Researcher: The target is a bacterial protein containing a peptidase A2 domain, and the binder is a nanobody, numbered sequentially along its chain.

Target sequence: MKISVPFKKLGPDDIQRPWLPVTIINPHAGKKIKILGLIDTGADECALPSYYASILGHSLKSGFKKVINTGNGRTIAYSHTVKIIVGNFVIQKTLIDFMPKLSVPLLGMKSFLANFVLTIDYRRQILTLRK

Starting nanobody: QVQLQESGGGLVQAGGSLRLSCAASRSVYSFNLMNWYRQPPGMQRELVATIPKHASPNYADSVKGRFTISRDRARNTVYLQMNSLKPEDTGVYYCNAEYSPRMSDNKKNYWGQGTQVTVSS

Folding the sequences together gives this model.
């Protein structure tokens, strides 16, 4: 499996960044959403803004509550089980964090990036994932 | 500092269509989340449609397949196209936008003043 996408600029104040299209699925409810996630090798887990939990049919606070240390101090996350689809590759039943103070979907190490060989070519502005 | 102005409400017969507009004083692509809410008579305000910056639109079950949220970069406007209207869709419709840095306690929310939609049977 190989996926290559160009960097994108998503808003007027943004720069070109390695956004990756993925589908997030609640495996129990079957609800799903297509997102652009930012590649973040500095994040332990994938993380979504908390309003995605209700879209997916998760009760936010029924997830596993944890405290995450960030550059801005400590914040709260609620972990829920999801399925993640990227291209034709499927990551079954993995935990990701839903965070009330987060505004950007992040694709982190344990639940996502560790499955792939990641290449970020900043000169060509191309993001590549290989299995 | 951000202003949101709704328009396009009115009286319509059941089965009709309306398009609501929410004009913003800044680019509608600068907000992390833009929403339409409605407040039916005598009831609490409820979320109708959501368009996140980083995801596809999403809708309340009661309006799926009938309503469509969209953004127009050139006009700095968010639309709610409402088709197959029902008396139950009657209410005041509010535009809402959310902005925050990637991780922040300084989340800002902006609301319009609302526009009345009345669907007669």
């Amino acid at each position: 499996m190989k996926i290559s996408v160009p960097f994108k600029k998503l808003g007027p104040d943004d720069i070109q960044r390695p956004w990756l299209p993925v589908t997030i699925i609640n495996p129990h409810a079957g609800k799903k959403i297509k997102i652009l996630g930012l590649i973040d090798t500095g994040a332990d887990e994938c993380a979504l803004p908390s309003y995605y939990a209700s879209i997916l049919g998760h009760s936010l606070k029924s997830g596993f509550k944890k405290v995450i240390n960030t550059g801005n101090g400590r914040t709260i996350a609620y972990s829920h089980t999801v399925k993640i689809i990227v291209g034709n590759f499927v990551i079954q039943k993995t935990l990701i964090d839903f965070m009330p103070k987060l505004s950007v979907p992040l694709l982190g190490m344990k639940s996502f990036l560790a499955n792939f060989v990641l290449t970020i070519d900043y000169r060509r502005q191309i993001l590549t994932l290989r299995k | 500092q951000v202003q949101l102005q709704e328009s396009g409400g009115g009286l319509v017969q059941a089965g009709g269509s309306l398009r609501l507009s929410c004009a913003a004083s800044r680019s509608v692509y600068s907000f992390n989340l833009m929403n339409w809410y409605r407040q039916p008579p005598g009831m609490q305000r409820e979320l109708v449609a959501t368009i996140p910056k980083h995801a596809s639109p999403n809708y309340a079950d009661s309006v799926k397949g009938r309503f469509t949220i969209s953004r127009d970069r050139a006009r700095n406007t968010v639309y709610l196209q409402m088709n197959s209207l029902k008396p139950e869709d009657t209410g005041v419709y509010y535009c809402n936008a959310e902005y925050s840095p990637r991780m922040s306690d300084n989340k800002k929310n902006y609301w319009g003043q609302g526009t009345q939609v009345t669907v007669s049977s």

Where does it sit?

Modeller: On a site comprising the target's loop around L10 to D14, strand residues W19 and I33 to L38, a helix bearing Y51, Y52 and I55, and the stretch from M99 to P105. All structures and outcomes here are model predictions, plausible but untested by experiment.

Researcher: What happens with A55P in CDR2 and S100D in CDR3?

Modeller: That variant scores far below the start, which remains the working design. A55 originally nestles against target I33, I35 and Y52, while S100 grazes target S103. The variant has no reliable placement, so its contacts cannot explain the drop.

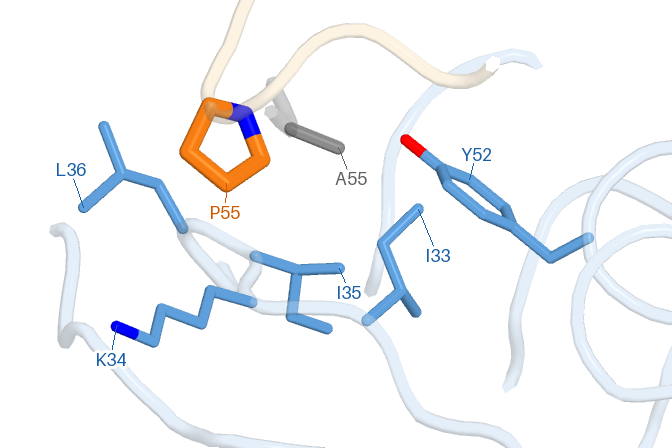
A55P laid onto the earlier pose near target I33 to L36 and Y52, with the old side chain gray, the new orange and target residues blue. Dashes in these pictures mark polar contacts in a single prediction; only those that persist from model to model count as bonds in the text.

Researcher: And T50L in CDR2?

Modeller: It scores above the start and becomes the working design. T50 has no lasting contact, whereas the longer, greasier leucine just reaches target I55. Binder M103 also gains target L38 and V104. Better hydrophobic packing may outweigh the lost backbone hydrogen bonds and binder R102's lost salt bridge to target D40.

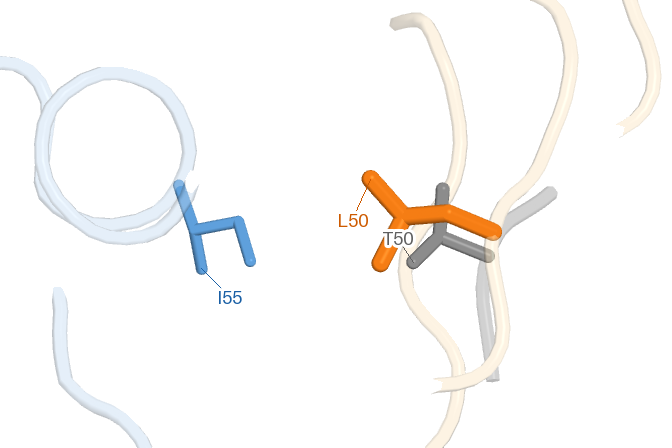
T50L beside target I55.

Researcher: Y29N in CDR1 with S56D in CDR2?

Modeller: The pair scores far below the working design. Old and new residues alike only brush the target, position 29 at L10 to P12 and position 56 at I33 and K34. Binder K53 loses its salt bridge to target D14, which may contribute.

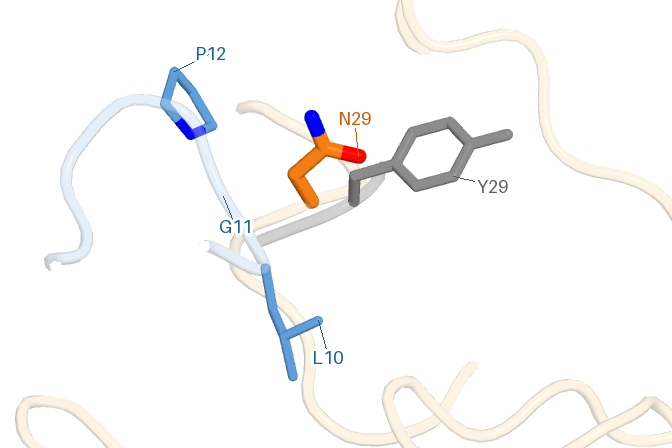
Y29N beside target L10, G11 and P12.

Researcher: What about S30L in CDR1?

Modeller: This one scores below the working design. The serine hydroxyl hydrogen-bonds to target D13, which leucine cannot do. Binder S27 also leaves target P12, and K53 loses its salt bridge, so S30 may help anchor the nanobody to this acidic loop.

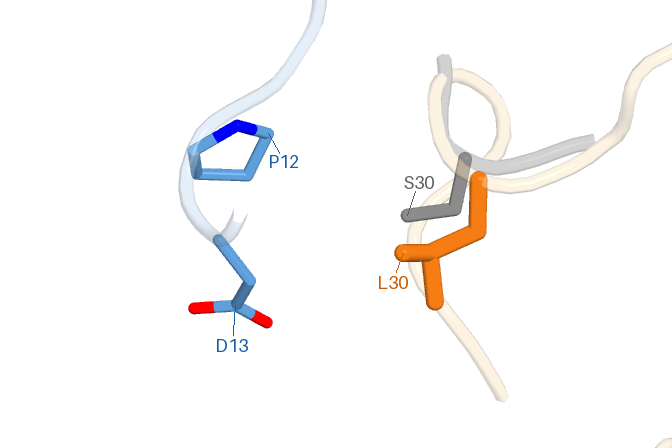
S30L near target P12 and D13.

Researcher: Suppose Y29N and S56D come with R102W in CDR3.

Modeller: The variant scores below the working design, though less steeply than that pair alone. R102 has no stable partner in the working design, but tryptophan lies against target R17, L38 and V104 and makes backbone hydrogen bonds with S103. D56 bonds to target K34's backbone, N29 still only brushes its loop, and K53's salt bridge is again absent. The broad ring probably recovers some ground.

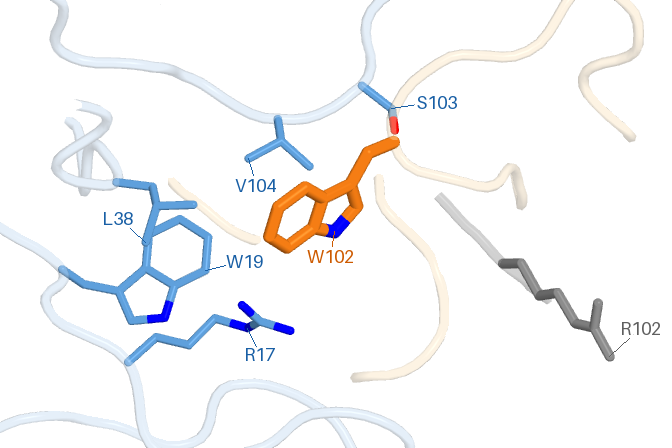
R102W near target R17, W19, L38, S103 and V104, with the old binder laid onto the new pose.

Researcher: How do S27A in CDR1 and S56P in CDR2 fare?

Modeller: They score far below the working design. Position 27 slips from packing against target P12 to skimming it, position 56 keeps only a light touch on target K34, and K53's salt bridge disappears. Proline lacks a backbone NH and may suit this strand edge poorly, but either replacement could be responsible.

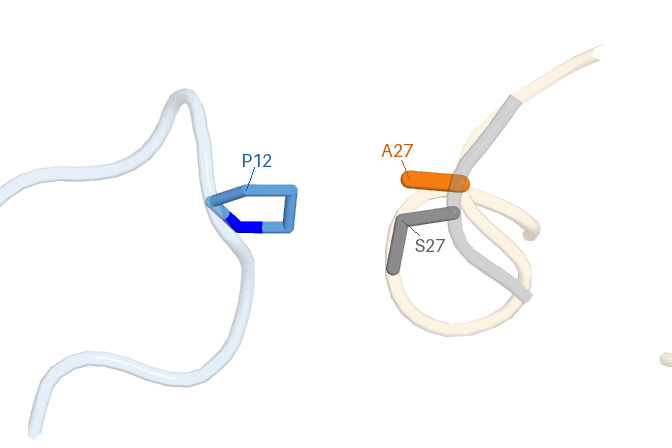
S27A beside target P12.

Researcher: And Y29N alone?

Modeller: By itself it scores far below the working design. Both side chains merely graze target L10 to P12, and binder S27 loses its packing on P12. That hardly explains so large a fall; perhaps tyrosine supports the shape of CDR1.

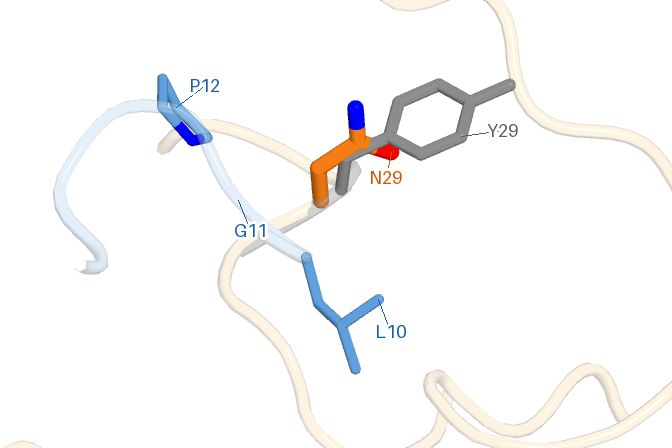
Y29N beside target L10, G11 and P12.

Researcher: What does K53R in CDR2 do?

Modeller: It scores far below the working design. Lysine rests on target L10 and forms a salt bridge with D14, whereas arginine scarcely reaches L10 and makes no bridge. The charge is the same, so the bulkier tip presumably fits badly.

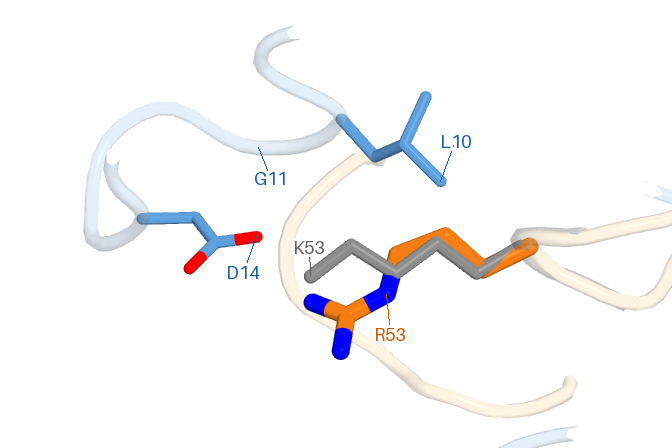
K53R near target L10, G11 and D14.

Researcher: Take L33V, N58I and K107L, one in each CDR.

Modeller: Together they score far below the working design. V33 keeps target Y51, and I58 adds target Y52 to the existing I55 contact. Position 107 trades a hydrogen bond to target P100's backbone and packing on K101 for contact with S103. Binder H54 leaves target W19 for I35 and Y52, and K53's salt bridge breaks. The added hydrophobic contact apparently fails to offset these losses.

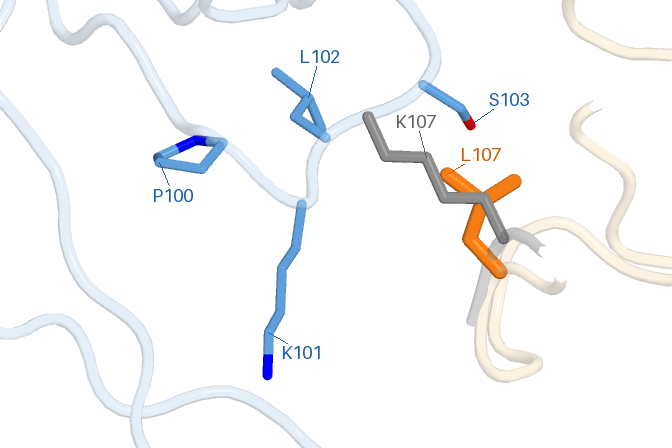
K107L near target P100 to S103.

Researcher: H54F in CDR2, with R102F and N106D in CDR3?

Modeller: That combination scores far below the working design. F54 keeps histidine's contacts with target W19, L36, V104 and P105 and adds L10. F102 picks up target S103 and V104, while D106 loses a faint touch on target N72. The pose shifts, however, taking binder S27 off target P12, N32 off S103 and K53 off L10. No single replacement can be blamed.

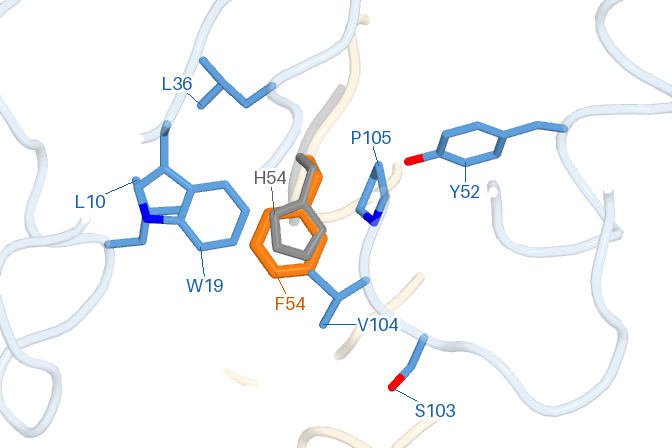
H54F among target L10, W19, L36, Y52 and S103 to P105.

Researcher: What about Y29I in CDR1?

Modeller: It scores far below the working design. Isoleucine packs against target P12, which tyrosine only brushes, but K53's salt bridge is lost. As with asparagine, removing the aromatic ring may unsettle the surrounding loops.

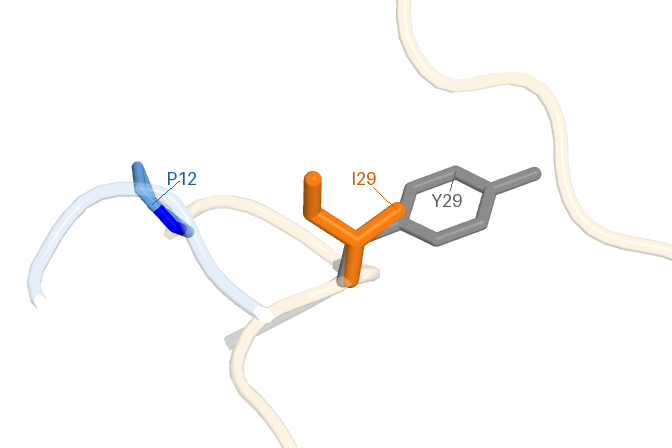
Y29I beside target P12.

Researcher: And L33I in CDR1 with K53M and A55I in CDR2?

Modeller: The trio scores far below the working design. The original residues meet target Y51, L10 and D14, and the I33, I35 and Y52 patch, respectively; the variant has no dependable pose to compare. Methionine cannot form a salt bridge and isoleucine may crowd alanine's niche, but these are guesses.

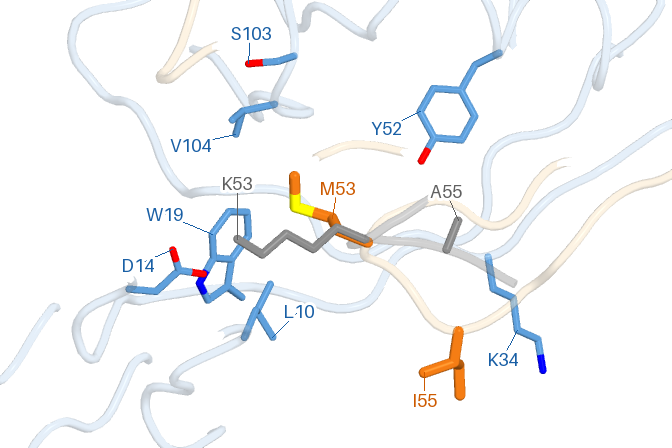
A55I and K53M laid onto the earlier pose near target L10, D14, W19, K34, Y52, S103 and V104.

Researcher: How about L33R in CDR1 with S56D and R102W?

Modeller: This variant scores above the working design and takes its place. R33, like leucine, lies against target Y51, which binder L50 now reaches too. D56 turns a light touch into packing and a backbone hydrogen bond with target K34. W102 again covers target R17, L38 and V104 and bonds to S103, while binder M103 moves from L38 and V104 to M99. The earlier comparison suggests tryptophan helps, but the shares of R33 and D56 are unresolved.

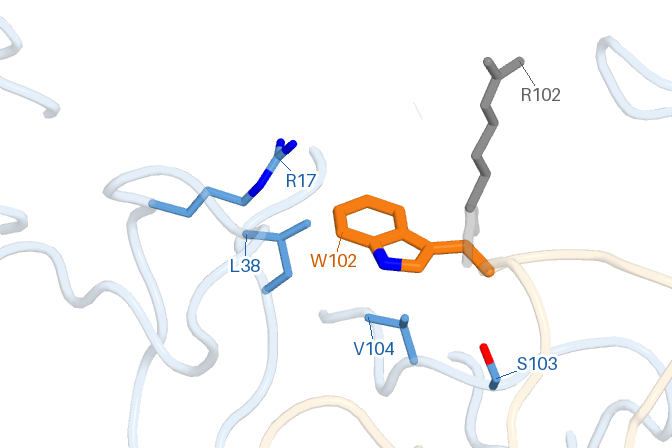
R102W near target R17, L38, S103 and V104, with the old binder laid onto the new pose.

Researcher: What if R33L restores the leucine, alongside A55G in CDR2?

Modeller: The result scores below the working design. Position 33 contacts target Y51 either way. Glycine, lacking alanine's methyl, gives up packing on target I33, I35 and Y52 for glancing contacts, and W102 loses a hydrogen bond to target S103. An underfilled niche is a plausible cause, though the reversal could matter too.

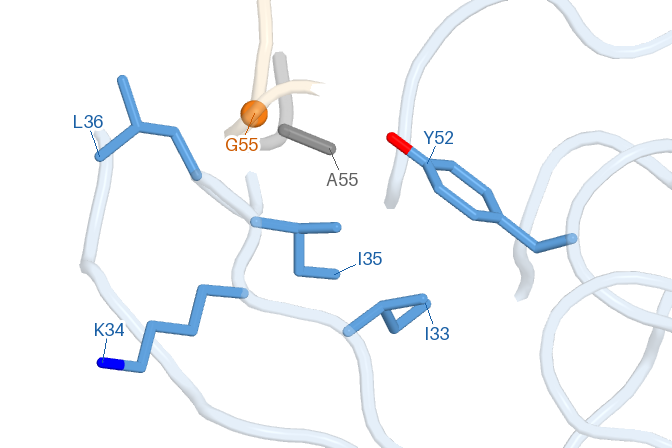
A55G near target I33 to L36 and Y52.

Researcher: And Y99W with P101R, both in CDR3?

Modeller: They score above the working design and are carried forward. Neither residue at 99 has a sustained target contact, and position 101 keeps its hydrogen bond to target S103 through the backbone. Binder P52 gains packing on target Y52, but the contacts leave the improvement largely unexplained.

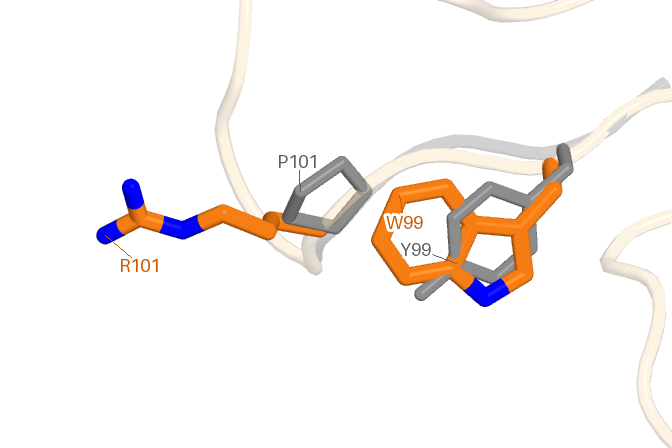
P101R and Y99W, with no target residue close enough to be drawn.

Researcher: Which design is best overall?

Modeller: That one, carrying L33R, T50L, S56D, Y99W, P101R and R102W. It scores far above the start, and its interface is predicted with confidence.

Final nanobody: QVQLQESGGGLVQAGGSLRLSCAASRSVYSFNRMNWYRQPPGMQRELVALIPKHADPNYADSVKGRFTISRDRARNTVYLQMNSLKPEDTGVYYCNAEWSRWMSDNKKNYWGQGTQVTVSS

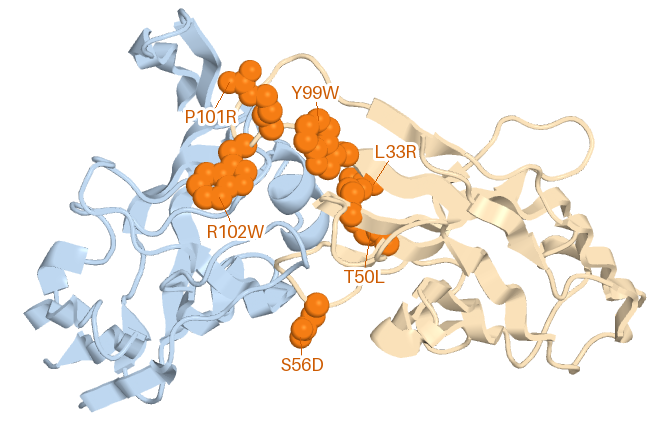
The final complex, target pale blue and binder pale orange, with side chains that differ from the start as orange spheres.

Researcher: So what does this target want from a binder?

Modeller: In CDR2, the predictions favor lysine at 53 for target L10 and D14, hydrophobic leucine at 50 by the helix, and small alanine at 55 against target I33, I35 and Y52. Binder H54 sits against target W19, V104 and P105, and the backbones of 54 and 56 pair with the target's strand.

In CDR3, they favor tryptophan at 102 over target R17, L38 and V104, with backbone bonds to S103. Binder M103 and D105 supply packing and a salt bridge at target K101. In CDR1, they favor keeping Y29 and a hydrogen-bonding serine at 30, while R33 lies against target Y51.

They argue against asparagine or isoleucine at 29, leucine at 30 and arginine at 53. Prolines at 55 or 56, and resizing A55, also look unfavorable, though these appear only in combinations. Extra hydrophobic contact does not seem to pay when it displaces the polar anchors, especially binder K53's bridge to target D14.